The starting design is a 65-residue helical minibinder that rests two of its helices, and the loop between them, against 30S ribosomal protein S17 from a Thermoproteota archaeon. None of these binders has been made or tested; structures and binding effects alike are predictions.

Target: MSSAERPKYEVKVIRLERAVRTRKEVKEKVKEMLGSSVVRKFSKDAVDCPVLGKRVSFVECYVCPNFIRRFKGVVHCRGEPISSSEE

Starting design: SEEREFLRELNAIIAEGKREGDAKKFQRKLEALFAKYIDVITPKMFMENPDVIRRVIDTMRRLMQ

On the binder's second helix, E31 hydrogen-bonds to target S37, and F34 lies against target L34 and V38. The loop follows target F42, F58, Y62 and R69 through K72, and the third helix meets target M33, L34 and F67. Each round mutates the best binder so far, called the template.

Binder E31 hydrogen-bonds to both the side chain and backbone of target S37. Does E31N weaken or strengthen predicted binding? It weakens it greatly, leaving no reliable pose. The shorter, neutral asparagine probably cannot reproduce those bonds.

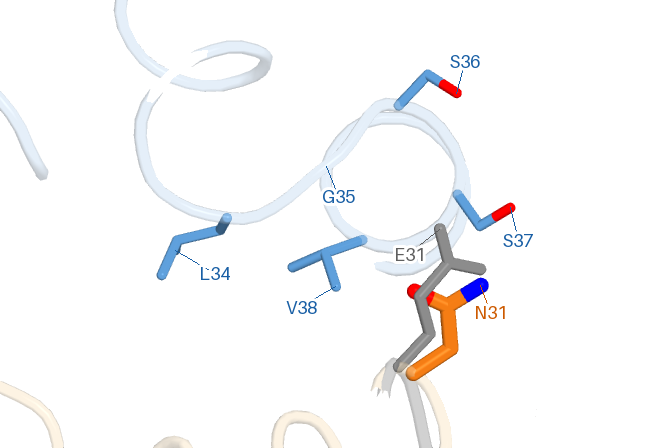
E31N laid onto the template's pose near target S37, with the old side chain gray, the new one orange and target residues blue. Throughout, dashed lines are the polar contacts of just the one model drawn; the text follows the consensus of the predictions, so the two can differ.

Imagine a variant with V40D and K44S, at positions lacking steady target contact. How does its modelled affinity compare? It is far lower, with no convincing placement. Contacts do not explain this, and neither mutation can be singled out.

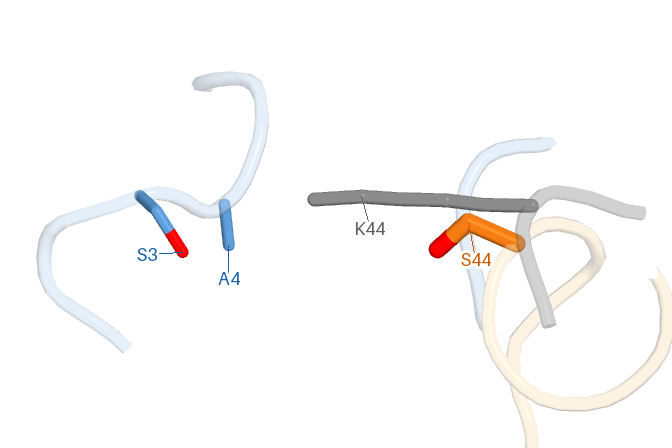
K44S laid onto the template's pose, near target S3 and A4.

I57, on the binder's fourth helix, grazes target E32. Is I57K predicted to bind more tightly or more loosely? More tightly, and it joins the template. Lysine forms a salt bridge with target E32, likely suiting that acidic neighbor better than a hydrocarbon does.

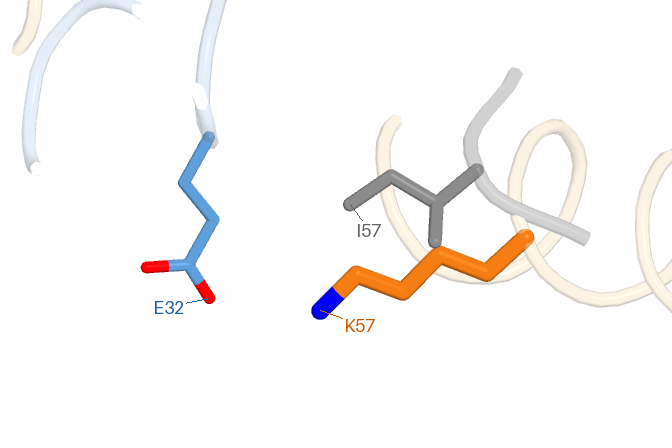
I57K beside target E32.

Binder I41 hydrogen-bonds through its backbone to target Y62, while binder M45 has no regular partner. Is I41T with M45F worth synthesizing for tighter binding? Likely so: predicted binding improves, and both are kept. Threonine retains the backbone bond and phenylalanine finds no lasting contact, so the source of the gain is unclear.

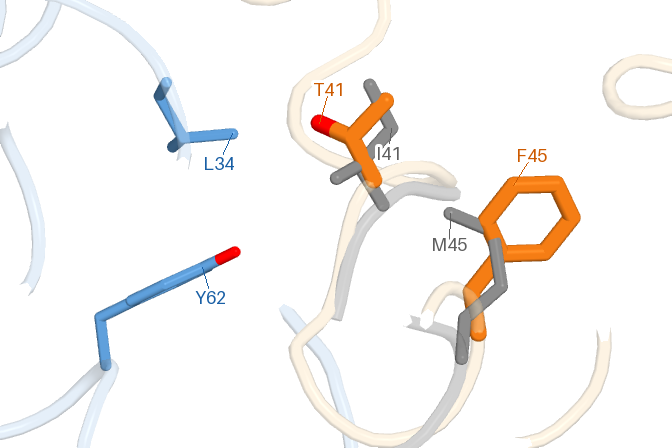
I41T and M45F, with target L34 and Y62.

Binder D39 touches target R70 and F71 and hydrogen-bonds to the target's K72 backbone; binder P43 nestles against target M33, Y62 and F67. Is D39W with P43M an upgrade or a downgrade? A steep predicted downgrade, without a dependable pose. Added bulk may crowd the interface, though this round cannot separate the mutations.

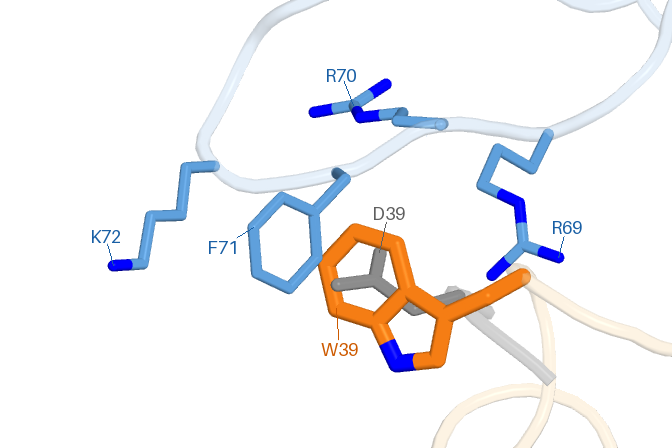
D39W near target R69, R70, F71 and K72.

D39T alone replaces the aspartate bonded to the backbone of target K72. Should it be considered a downgrade? Yes, a large one in the model, which no longer places the binder reliably. Threonine branches close to the backbone and may restrict the shape this loop needs.

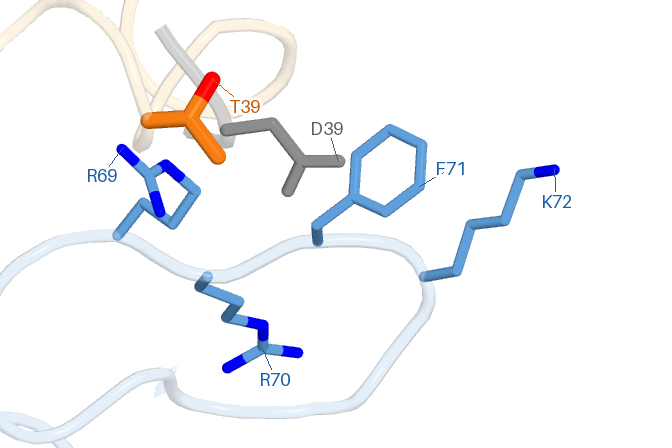
D39T near target R69, R70, F71 and K72.

Binder E31 touches target G35 and bonds to target S37, and binder F34 leans on target L34. Does E31K with F34I weaken or strengthen computed binding? It weakens it sharply, and no clear pose emerges. Lysine's side chain cannot accept hydrogen bonds as glutamate does, although losing the aromatic ring may also matter.

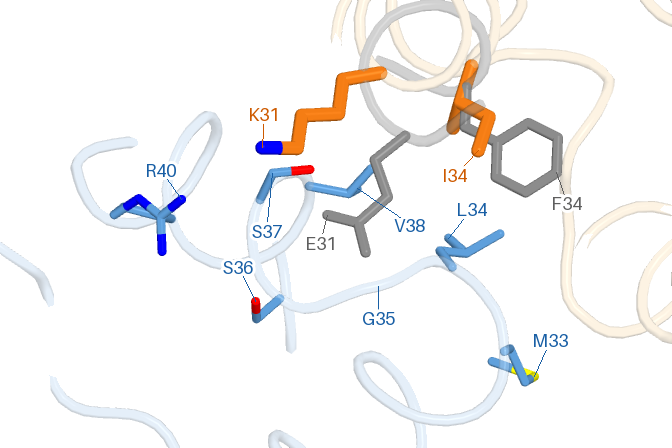
E31K and F34I, with target M33 through V38 and R40.

Suppose D39E lengthens the side chain beside target R70, F71 and K72, while T42W replaces a threonine resting on target F67 and R69. How does predicted affinity compare? It is much lower, and the binder's position becomes uncertain. Both side chains grow, so the loop may lack room for one or both.

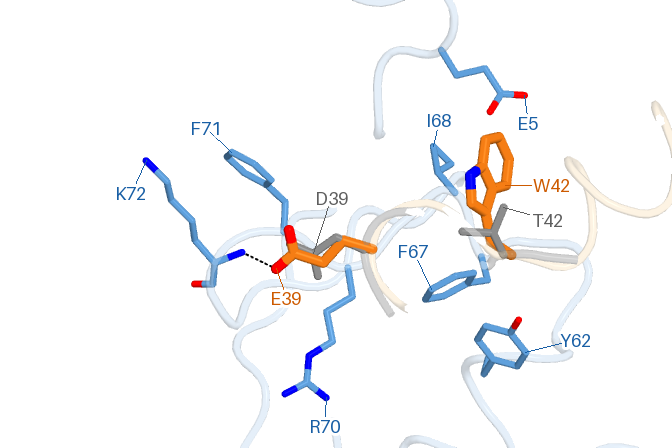
D39E and T42W, with target residues including F67, R70, F71 and K72.

R62, on the binder's fourth helix, makes no sustained target contact. Is R62L expected to bind more tightly or more loosely? Neither; it fares about the same, and the template stands. Leucine also stays off the target, which probably explains the indifference.

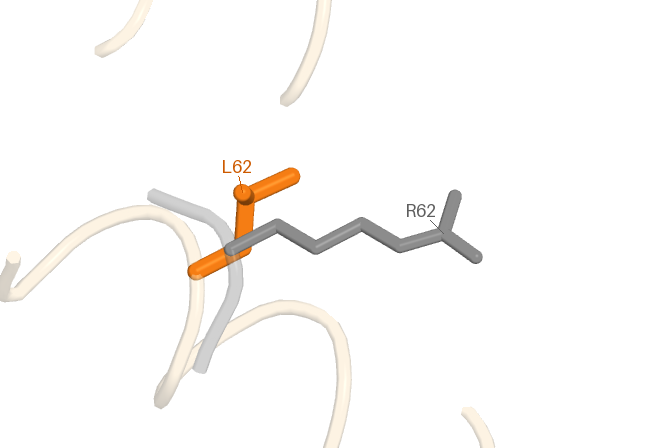
R62L, with no target residue close enough to draw.

E31T replaces the glutamate bonded to target S37, and P43M the proline against target M33, Y62 and F67. Is this pair worth making for tighter binding? No, it is predicted to bind far worse, with no trustworthy pose. Threonine may be too short to reach target S37, but its effect is not isolated.

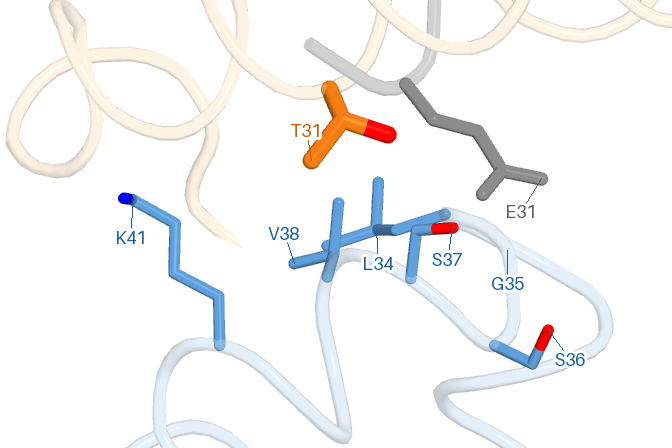
E31T near target G35, S37 and K41.

Neither L30 nor I53 of the binder touches the target consistently. Is L30V with I53L an upgrade or a downgrade? A predicted upgrade, and both enter the template. Binder L53 now brushes target M33. That light hydrophobic contact may help, as might altered packing within the binder, but the credit belongs to the pair.

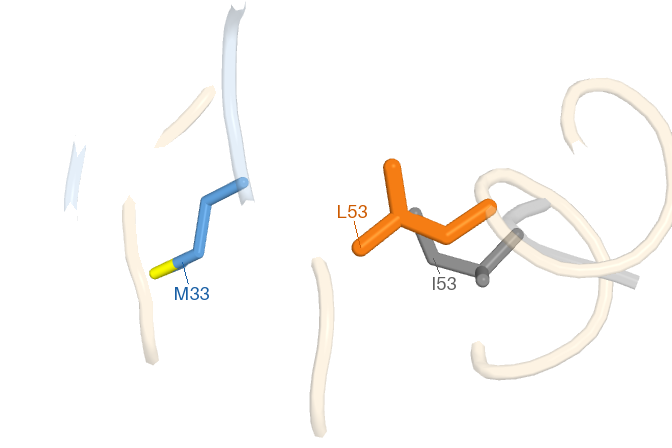
I53L beside target M33.

Binder T42 lies against target F67 and R69, and binder P43 against target M33, Y62 and F67. With T42A and P43E, how does modelled affinity compare? It is far lower, and no pose is credible. Alanine may give up useful packing, and glutamate may be poorly tolerated on a largely nonpolar patch.

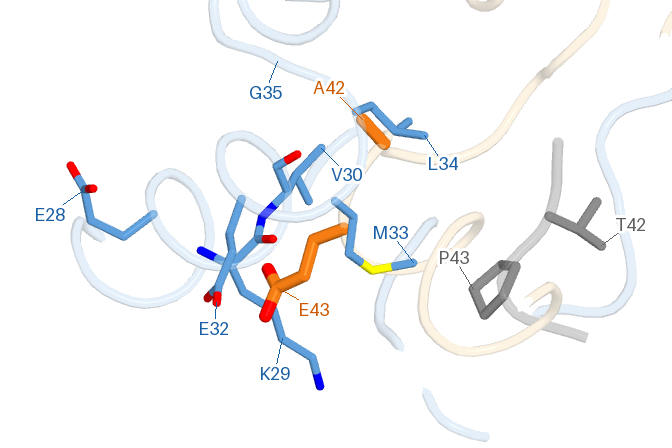
P43E and T42A laid onto the template's pose, near target residues including K29, E32 and M33.

P43F alone puts an aromatic ring where proline meets target M33, Y62 and F67. Is predicted binding tighter or looser? Much looser. Phenylalanine keeps target M33 and Y62 and trades target F67 for K29 and V63, while binder T42 loses target R69 and binder I38 gains target Y62. The large, rigid ring may push the loop into a poorer fit.

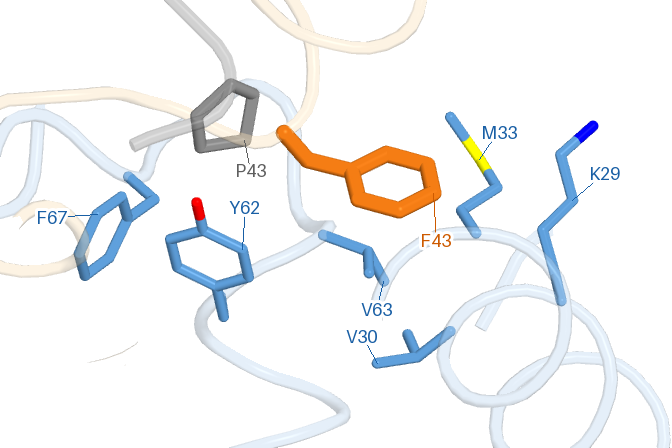
P43F among target K29, M33, Y62, V63 and F67.

P43M by itself replaces that proline on the same patch. Is it worth synthesizing for tighter binding? Probably not; predicted binding is essentially unchanged, so proline stays. Methionine reaches the same target residues as phenylalanine, perhaps fitting better because it is flexible. This points to D39W and E31T as the likelier causes of the earlier paired losses, though the template has since changed.

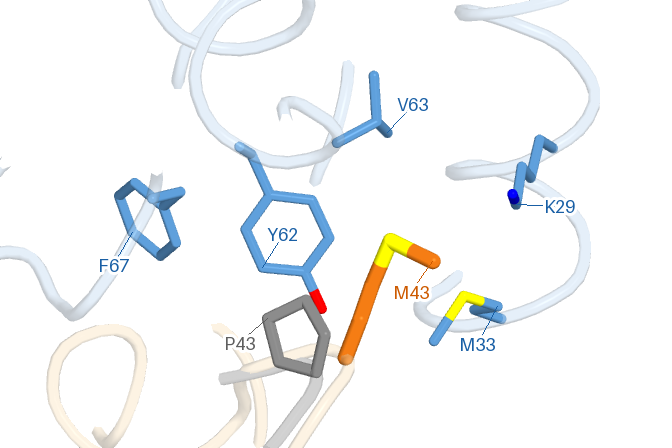
P43M among target K29, M33, Y62, V63 and F67.

Binder E31 still touches target G35 and bonds to target S37. Is E31F an upgrade or a downgrade? A severe predicted downgrade. The ring lies against target L34 and G35, but the hydrogen bonds vanish and binder A35 leaves target K41. Neither this packing nor a new salt bridge from binder K44 to target E5 seems to compensate.

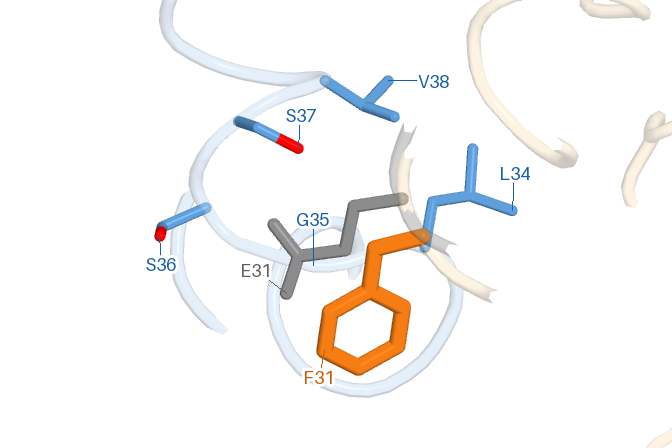
E31F beside target L34 through V38.

In the current template, D39 only hydrogen-bonds to the backbone of target K72. Should D39G count as a downgrade? No, it is a predicted upgrade and becomes the template. Glycine bonds backbone to backbone with target R70. Binder A35 gains target F42 and binder I38 gains target Y62, though binder T42 loses target R69. Glycine's flexibility probably lets the loop settle in a way that the bulkier replacements do not.

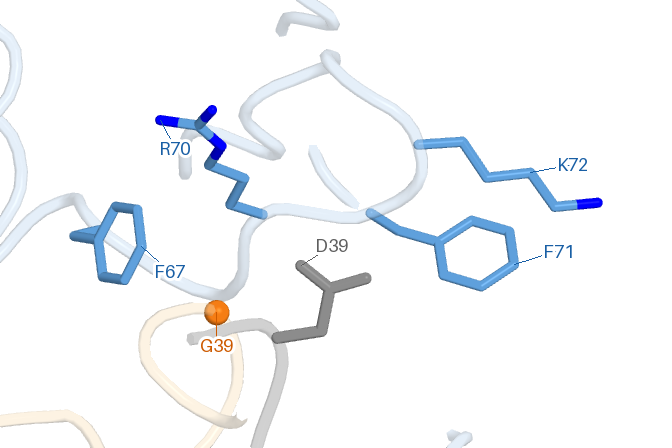
D39G with target F67, R70, F71 and K72.

Binder F34 contacts target L34, and binder I38 sits among target F42, F58 and Y62. Does F34S with I38V weaken or strengthen computed binding? It weakens it greatly, although both positions keep their partners and binder P43 picks up target M33. The smaller side chains probably bury less hydrophobic surface, and either or both could be responsible.

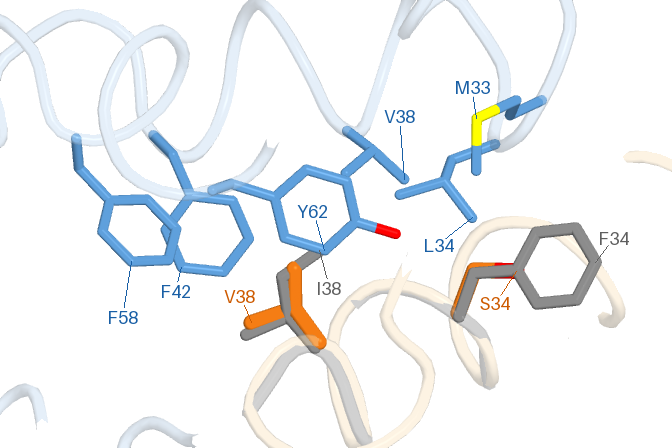
F34S and I38V, with target residues including L34, F42, F58 and Y62.

Consider E3Y, on the binder's first helix, where glutamate has no stable target contact. How does expected affinity compare? It is roughly unchanged, and the mutation is not kept. Tyrosine likewise finds no steady partner, suggesting that this position lies outside the interface.

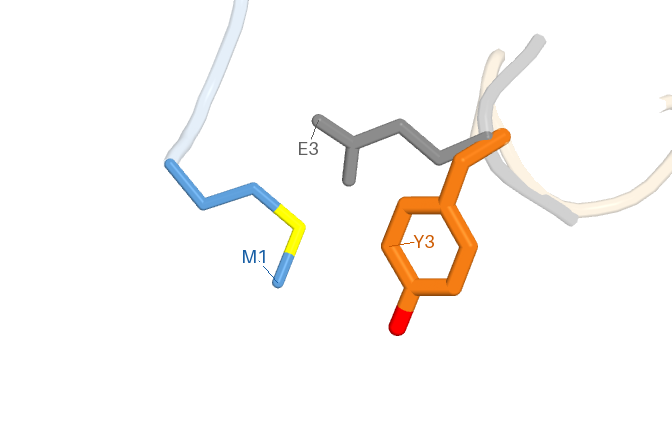
E3Y with target M1.

The best design carries L30V, D39G, I41T, M45F, I53L and I57K. It has a confidently modelled interface and is predicted to bind far better than the start.

Final design: SEEREFLRELNAIIAEGKREGDAKKFQRKVEALFAKYIGVTTPKFFMENPDVLRRVKDTMRRLMQ

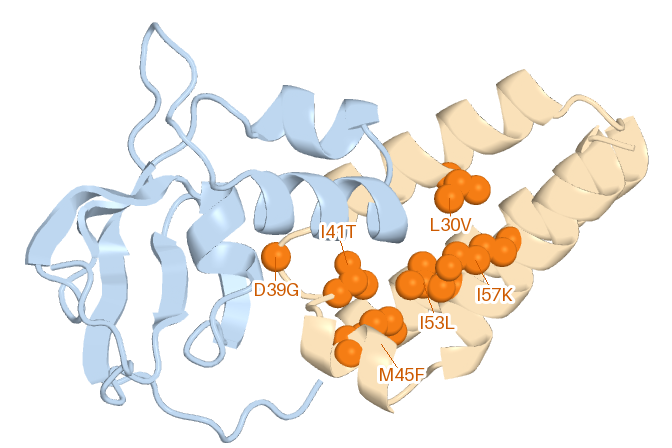
The final complex, with the target pale blue, the binder pale orange and side chains that differ from the start as orange spheres.

The predictions favor a binder with glutamate at 31 to hydrogen-bond with target S37, backed by substantial hydrophobic side chains: F34 and F46 around target M33 and L34, and I38 among target F42, F58 and Y62. In the loop, they favor glycine at 39, with backbone bonds from positions 39 and 41 to target R70 and Y62. Position 43 accepts proline or flexible methionine, and lysine at 57 complements target E32. I41T with M45F, and L30V with I53L, are supported only as pairs.

The predictions disfavor replacing binder E31, placing branched or bulky residues at 39, putting phenylalanine at 43, and shrinking 34 and 38 together. They also warn against T42A with P43E, and against V40D with K44S, a reminder that even positions without steady target contact can matter.